# An antibody Fv against an archaeal zinc ribbon protein

The target, a putative zinc ribbon domain-containing protein from Archaea: MTVKTCQSCGMPMESPAHHACGDEKSPYCVHCTTPNGVLKSREQIREQLIRFHMESLGMTREEAEEKTDEHMAKMPEWQEE

The starting Fv: VH: QVQLVQSGAEVKKPGSSVKVSCKASGGSLKYNRVSWVRQAPGQGLEWMGWILVSNGKTNYAQKFQGRVIITADESSNTAYMELNSLKSEDTAVYYCAKGRINLDDVDYLYLLAVLKIWGQGTMVTVSS VL: DIVLTQTPLSLPVSLGDQASISCRSSQSLDDGDGWASLHWYLQKPGQSPKLLIYKVSNRASGVPDRFSGSGSGTDFTLKISRVEAEDLGVYFCSQSSEKRRVTFGAGTKLELK

Computed backbone of the complex, before any changes:
């Protein structure tokens, strides 16, 4: 089985528990969805990733914003068609 | 492509200090965590601590609190580990190691904590 | 700190055998979201450790598919479907996450009978 990745943030989803609501058919991970399995807004996911870059990589807010926007632009959910 | 090259072997007396360097080539350490891990002869791996190079934040193993100082110099792309009050049981190979941080790859967000790239090791011998 | 207990400490094999190594943690390694921060390293004689499996089941680049990892919570397993000579060495499990101190298991030596 090919490991699926979250279409909004890129995290690998290797088990049902990684998918929103434990639903293996969901293209989104638990981090990117509400408890009801609804995808969070782009701005909510953006802020979540900014905080991750700041805390995990030691980036300034400005650096984290730039890298988050670059990362999200590569994600299937946030790409323009 | 990123390589970690460590300083050479050292022979030390009990009670002294040692400072081991770890220089990176083929990429910047800026947003990386650099861990130090040691291995006594015939023994397993023992994590000592890490530094987040971008802001200097450190996290030390409880065993080494008060004896280890981990630093980094972003301009020379080098991390350092200093171990004070050396004892014979500190005789070990000391490794630096880091995750692979490629901010252009989509999967970097979940590889931060793993030790993908290792230095060659530095033998430190503590003897009277 | 989290303690990782590996079994067995020594695993004698013949080439072509299947091998299985267990790693148990003193507390759950789930990151609160279903991901576990359990990794496997191989150290061959005279070499630095090499990352083999990260986050339970993900093979690092260049690692053959005869290596597989599984487990959850506190109980994890590394399997080698057919041992080759290049697989001999000491296997370490490790836990590490962004917030926890890193720990290693004591190691399992995979060696020829």
């Amino acid at each position: 089985m090919t490991v699926k990745t979250c279409q909004s943030c890129g995290m690998p989803m290797e088990s049902p528990a990684h998918h929103a609501c434990g639903d293996e058919k969901s293209p989104y991970c638990v981090h990117c969805t509400t408890p009801n399995g609804v995808l969070k807004s782009r701005e909510q996911i953006r802020e979540q990733l900014i905080r991750f870059h700041m805390e995990s990589l030691g980036m300034t807010r400005e650096e984290a914003e730039e890298k988050t926007d670059e990362h999200m632009a590569k994600m299937p959910e946030w790409q323009e068609e | 492509q990123v390589q970690l090259v460590q300083s050479g072997a050292e022979v030390k007396k009990p009670g002294s200090s040692v400072k081991v360097s770890c220089k990176a080539s083929g990429g910047s350490l800026k947003y990386n965590r650099v861990s130090w891990v040691r291995q006594a002869p015939g023994q397993g791996l023992e994590w000592m601590g890490w530094i987040l190079v971008s802001n200097g934040k450190t996290n030390y193993a409880q065993k080494f609190q008060g004896r280890v100082i981990i630093t980094a110099d972003e301009s020379s792309n080098t991390a350092y580990m200093e171990l004070n009050s050396l004892k014979s049981e500190d005789t070990a190979v000391y490794y630096c190691a880091k995750g692979r941080i490629n901010l252009d790859d989509v999967d970097y967000l979940y590889l931060l904590a793993v030790l993908k790239i290792w230095g060659q090791g530095t033998m430190v011998t503590v003897s009277s | 700190d989290i303690v990782l207990t590996q079994t067995p400490l020594s695993l004698p094999v013949s080439l072509g055998d299947q091998a299985s190594i267990s790693c148990r943690s003193s507390q759950s390694l789930d990151d609160g979201d279903g991901w576990a921060s359990l990794h496997w390293y191989l150290q061959k004689p005279g070499q630095s450790p090499k990352l083999l499996i990260y986050k339970v089941s993900n093979r690092a680049s260049g690692v053959p598919d005869r290596f597989s990892g599984s487990g959850s919570g506190t109980d994890f397993t590394l399997k080698i479907s057919r041992v080759e000579a290049e697989d001999l060495g000491v296997y370490f499990c490790s836990q590490s996450s962004e917030k926890r101190r890193v720990t290693f298991g004591a190691g399992t030596k995979l060696e020829l009978k």

Antibody residues are marked HC (heavy chain) or LC (light chain) and numbered sequentially along each chain. Unmarked residues are the target's.

The site spans a helical stretch bearing Phe52 and Leu57, the turn through Gly58 and Met59, and Glu63 and Lys67 beyond. Met11, Pro12, Glu14 and His31 form its other flank. All structures and outcomes here are predicted, and real binding may differ. Each mutant is compared with the template, the best design so far.

## HC Asn55 to Tyr, HC Leu112 to Val

Tyrosine in place of HC Asn55, with valine in place of HC Leu112, is computed to be strongly unfavorable. The leucine lies against Phe52 and Leu57, while the asparagine grazes Gly58. The mutant has no reliable placement, so either lost reach or added bulk could be responsible.

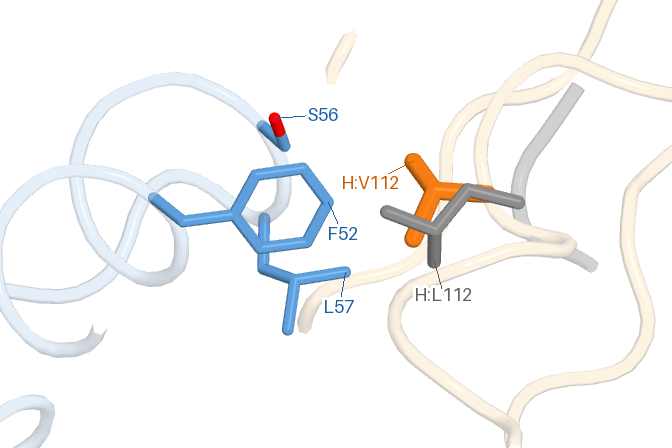
Valine (orange) in place of HC Leu112 (gray), with target Phe52, Ser56 and Leu57 (blue). In every panel, a dashed line is a polar contact in that particular model; the text goes by what most predictions agree on, which may be fewer bonds.

## HC Tyr31 to Glu, HC Asn55 to Tyr, LC Asp33 to Glu, LC Asn58 to Ser

Glutamate in place of both HC Tyr31 and LC Asp33, tyrosine in place of HC Asn55 and serine in place of LC Asn58 are computed to be very unfavorable together. No dependable complex emerges. In the template, HC Tyr31 covers Leu57 and Met59 and hydrogen-bonds to Glu63, which a glutamate might repel. The original LC residues bond to His31 and Glu14, respectively.

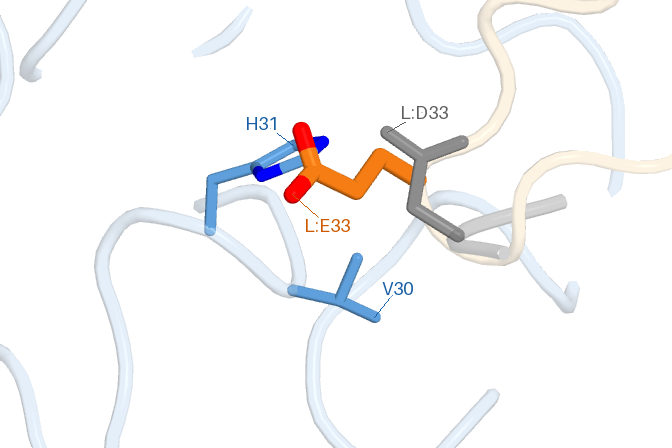
Glutamate in place of LC Asp33, overlaid on the template pose near Val30 and His31.

## HC Ile101 to Leu, HC Val106 to Tyr, LC Trp35 to Phe, LC Glu98 to Arg

With leucine in place of HC Ile101, tyrosine in place of HC Val106, phenylalanine in place of LC Trp35 and arginine in place of LC Glu98, the computed effect is favorable. The pose shifts. LC Phe35 keeps Met11 and trades His18 and His31 for Phe52, while LC Arg98 exchanges a hydrogen bond to Ser56 for a salt bridge with Glu55. The new HC side chains make only glancing contact. Credit cannot be divided, and all four edits enter the template.

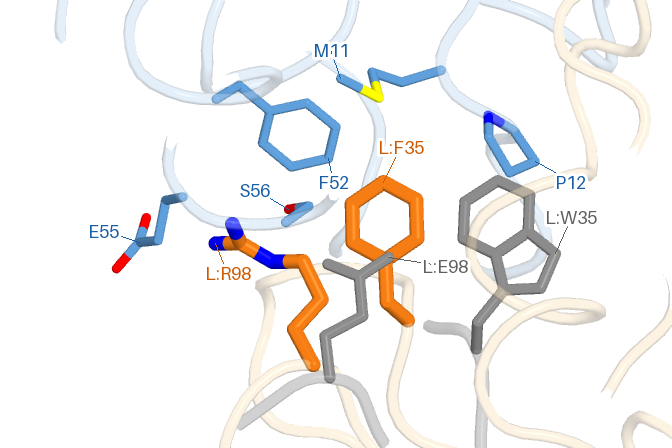
Phenylalanine in place of LC Trp35 and arginine in place of LC Glu98 near Met11, Phe52 and Glu55, with the old binder overlaid on the new pose.

## HC Ser54 to Arg, HC Tyr106 to Pro, LC Asp33 to Ser, LC Arg98 to Ile

Arginine in place of HC Ser54, proline in place of HC Tyr106, serine in place of LC Asp33 and isoleucine in place of LC Arg98 are computed to be neutral overall. HC Arg54 swaps hydrogen bonds to the Leu57 and Gly58 backbone for a salt bridge with Glu63. Bridges to Glu55 and Lys67 disappear, perhaps offsetting it. The template stands.

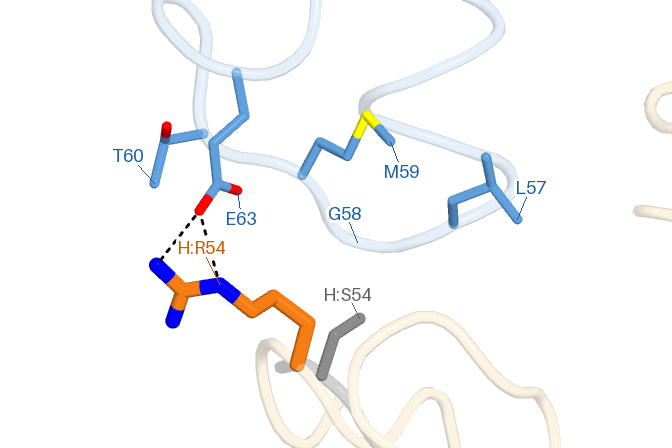
Arginine in place of HC Ser54, beside Gly58 and Glu63.

## HC Asp104 to Tyr, LC Phe35 to Tyr

Tyrosine in place of both HC Asp104 and LC Phe35 makes little computed difference. HC Tyr104 gives up salt bridges to Lys67 and Lys74, suggesting that these are dispensable. LC Tyr35 moves from Met11 and Phe52 to Pro12. Neither edit is kept.

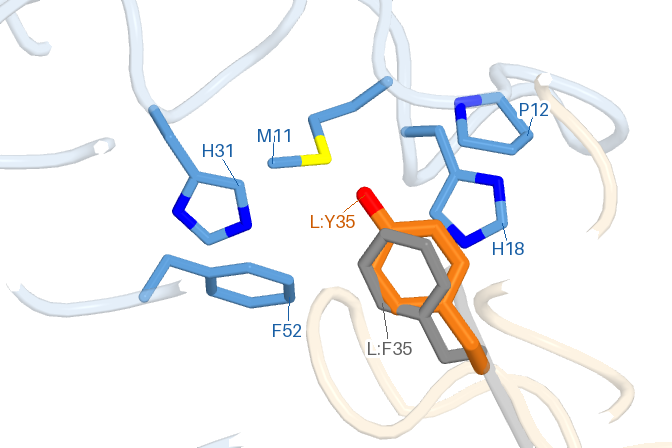
Tyrosine in place of LC Phe35, near Met11, Pro12 and Phe52.

## HC Tyr31 to His, LC Asp33 to Leu

Histidine in place of HC Tyr31 and leucine in place of LC Asp33 give a sharply unfavorable computed result. The binding mode becomes uncertain. A shorter, more polar ring may fail to cover Leu57 and Met59 while reaching Glu63, though the greasy leucine near His31 could also contribute.

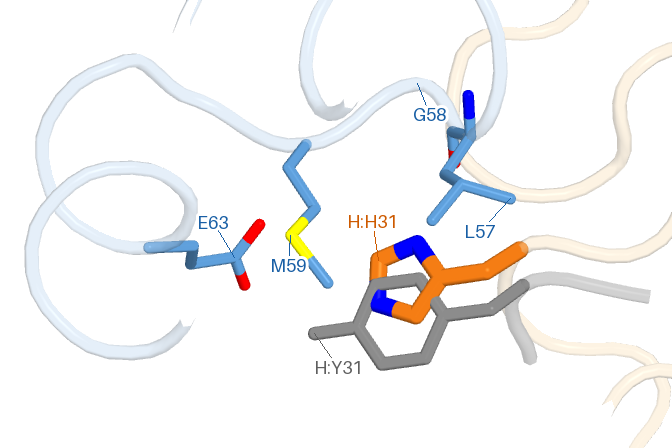
Histidine in place of HC Tyr31, by Leu57, Met59 and Glu63.

## HC Ser54 to Arg, LC Asn58 to Lys

Arginine in place of HC Ser54, now with lysine in place of LC Asn58, is computed to be favorable. The arginine again trades backbone bonds for a bridge to Glu63, which HC Lys30 relinquishes. The lysine reaches Glu14, whereas the asparagine has no steady partner in this pose. Charge pairing on both flanks plausibly explains the gain, and both edits join the template.

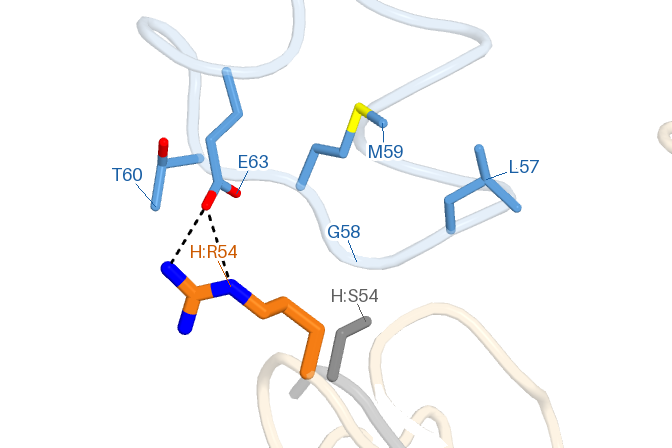
Arginine in place of HC Ser54, with Leu57, Gly58 and Glu63.

## HC Tyr106 to Pro, LC Asp33 to Ser, LC Phe35 to Trp, LC Arg98 to Lys

The computed effect is unfavorable for proline in place of HC Tyr106, serine in place of LC Asp33, tryptophan in place of LC Phe35 and lysine in place of LC Arg98. The tyrosine rests on Gly10 and His71, but proline only brushes His71. The lysine misses Glu55. Either loss could matter, since the serine and tryptophan preserve their predecessors' contacts.

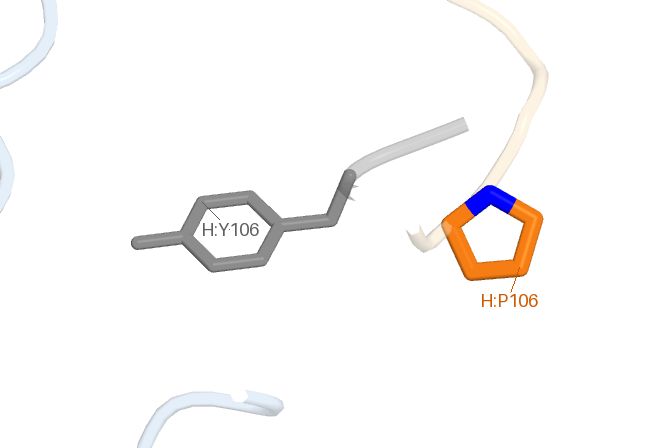
Proline in place of HC Tyr106, with the old binder overlaid on the new pose and no target residue near enough to draw.

## LC Gly32 to Ser, LC Asp33 to Ser

Serine in place of both LC Gly32 and LC Asp33 is computed to be unfavorable. A light touch on Val30 and the backbone hydrogen bond to His31 vanish, and HC Tyr110 leaves Met11 and Pro12. LC Ser33 keeps that bond in earlier mutants, hinting that replacing the flexible glycine disturbs the loop.

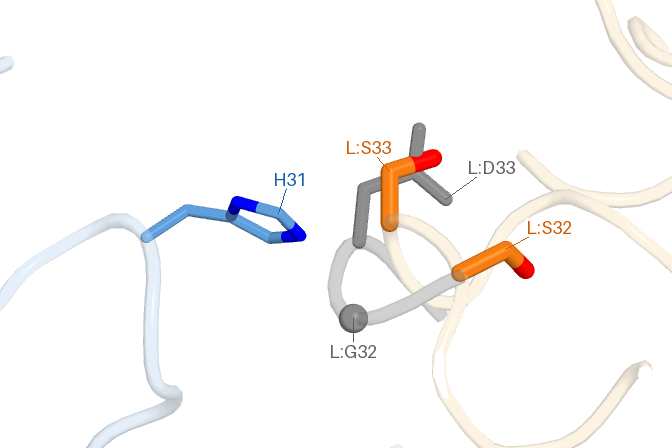
Serine in place of LC Gly32 and LC Asp33, beside His31.

## HC Arg33 to Thr, HC Leu52 to Gly

Threonine in place of HC Arg33, with glycine in place of HC Leu52, is computed to be highly unfavorable. The Fv finds no trustworthy position. Glycine removes a nonpolar side chain from Leu57, possibly leaving a cavity. The arginine only skims Ser56, though it may also support the neighboring loops.

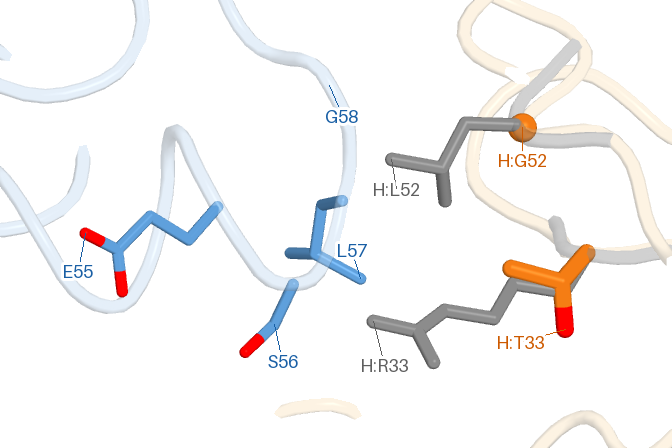
Threonine in place of HC Arg33 and glycine in place of HC Leu52, overlaid on the template pose near Ser56 and Leu57.

## HC Leu103 to Ile, LC Phe35 to Trp

Computation finds isoleucine in place of HC Leu103, with tryptophan in place of LC Phe35, unfavorable. The isoleucine retains a backbone hydrogen bond to Lys67 and adds packing there, and the tryptophan still meets Phe52. HC Tyr108 takes over from HC Leu109 at Leu57. These contacts offer no clear explanation.

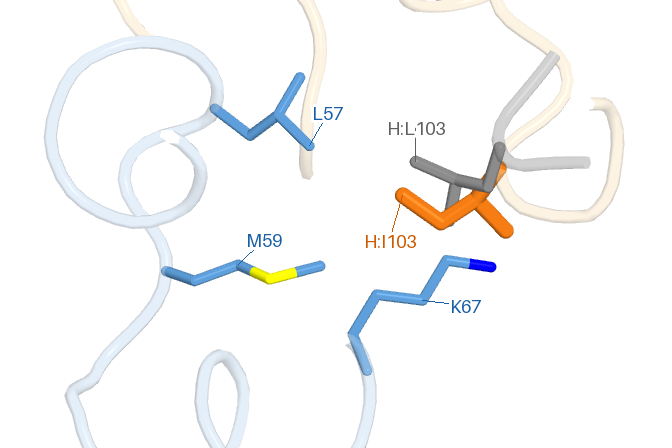
Isoleucine in place of HC Leu103, near Leu57, Met59 and Lys67.

## HC Ala113 to Asp, LC Ser97 to Asn

Aspartate in place of HC Ala113 and asparagine in place of LC Ser97 are computed to be favorable. Neither position steadily contacts the target before or after, so any effect is presumably indirect. HC Leu103 gains Leu57 as HC Leu112 loses it, and LC Arg98 leaves Phe52 and Glu55. The mutant becomes the template.

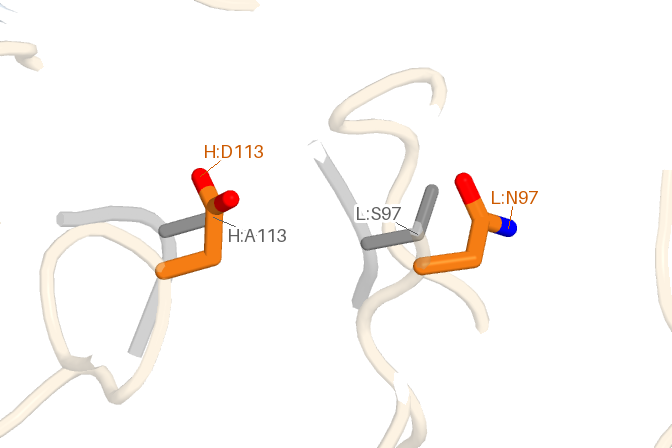
Aspartate in place of HC Ala113 and asparagine in place of LC Ser97, with no target residue near enough to draw.

## HC Leu103 to Tyr, LC Gly32 to Ala

Tyrosine in place of HC Leu103, plus alanine in place of LC Gly32, carries a large unfavorable computed effect. The tyrosine loses the leucine's firm contact with Leu57 and its backbone bond to Lys67. HC Tyr31 also leaves Leu57, and HC Tyr106 leaves Phe52. The alanine keeps the glycine's faint contacts, so the ring may be the poorer fit, though neither edit is tested alone.

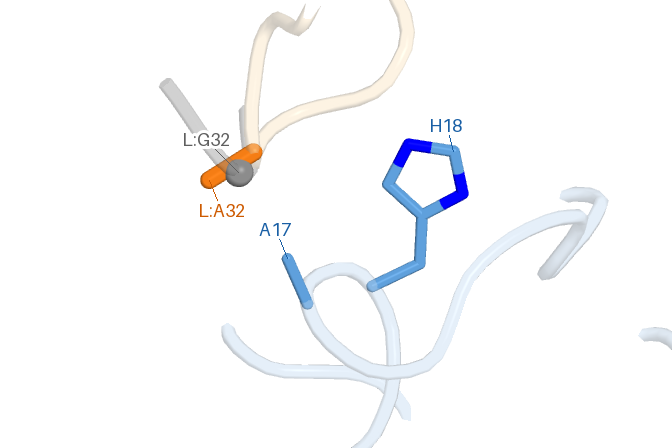
Alanine in place of LC Gly32, near Ala17 and His18.

## HC Leu109 to Arg, LC Phe35 to Tyr

Arginine in place of HC Leu109 and tyrosine in place of LC Phe35 are computed to be unfavorable. The arginine keeps Phe52 but loses Leu57, as do HC Tyr31 and HC Leu103. The tyrosine's hold on Phe52 is slight. That edit appears earlier in a neutral mutant, so charge on this nonpolar patch is the likelier cause.

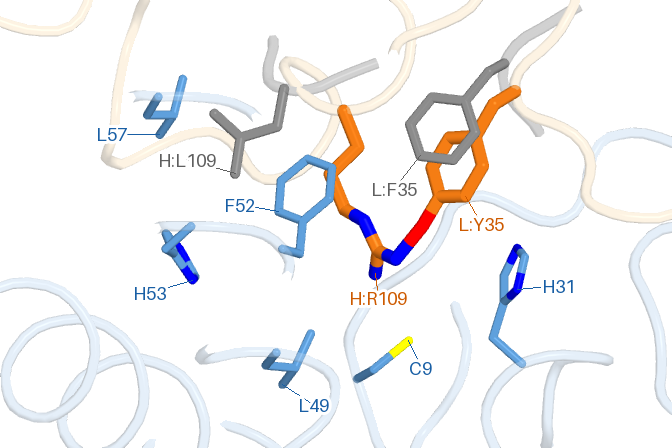
Arginine in place of HC Leu109 and tyrosine in place of LC Phe35, near His31, Phe52 and Leu57.

## HC Tyr31 to Lys, HC Leu109 to Tyr

For lysine in place of HC Tyr31 and tyrosine in place of HC Leu109, the computed outcome is severely unfavorable. No convincing arrangement remains. Lysine could pair with Glu63 but lacks a ring to cover Leu57 and Met59, and tyrosine may crowd the leucine's seat on Phe52 and Leu57.

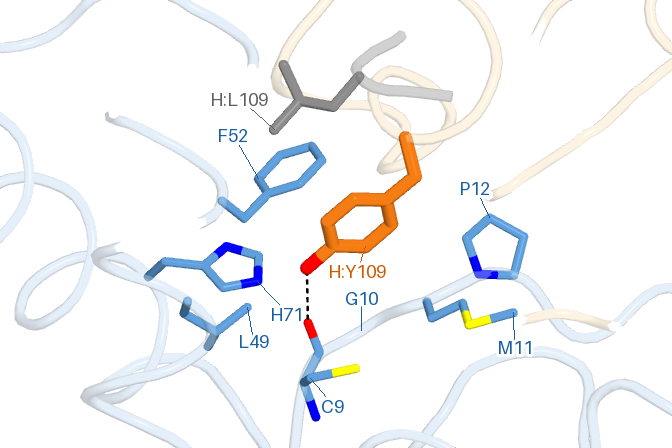
Tyrosine in place of HC Leu109, near Met11, Leu49, Phe52 and His71.

## What the target wants

The best design, computed to be far more favorable than the start: VH: QVQLVQSGAEVKKPGSSVKVSCKASGGSLKYNRVSWVRQAPGQGLEWMGWILVRNGKTNYAQKFQGRVIITADESSNTAYMELNSLKSEDTAVYYCAKGRLNLDDYDYLYLLDVLKIWGQGTMVTVSS VL: DIVLTQTPLSLPVSLGDQASISCRSSQSLDDGDGFASLHWYLQKPGQSPKLLIYKVSKRASGVPDRFSGSGSGTDFTLKISRVEAEDLGVYFCSQSNRKRRVTFGAGTKLELK

It carries HC Arg54, HC Leu101, HC Tyr106, HC Asp113, LC Phe35, LC Lys58, LC Asn97 and LC Arg98.

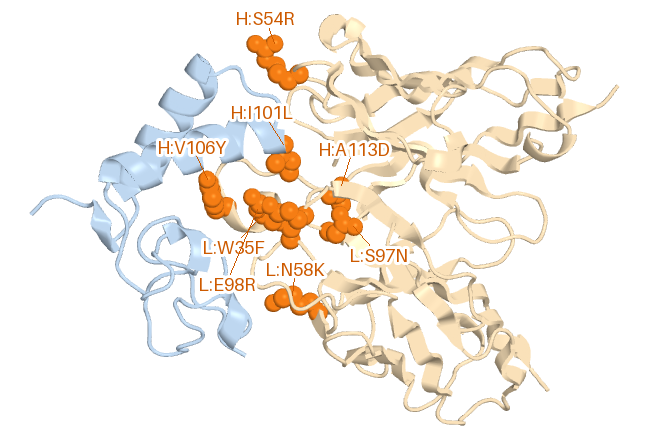
The final complex, with the target pale blue, the binder pale orange and changed side chains as orange spheres.

The predictions favor a nonpolar center. Leucines at HC 52, 101, 103 and 109 surround Leu57, while HC Tyr106, HC Tyr110 and LC Phe35 bring aromatic rings to Phe52. HC Tyr31 combines packing on Leu57 and Met59 with a hydrogen bond to Glu63. At the edges, positive side chains suit the acids: HC Arg54 meets Glu63, and LC Lys55 and LC Lys58 meet Glu14.

The predictions disfavor mutants that replace HC Tyr31 or LC Gly32, shrink HC Leu52 or HC Leu112, enlarge HC Asn55, or alter HC Leu103 or HC Leu109. Because every mutant combines edits, each of these preferences remains an inference.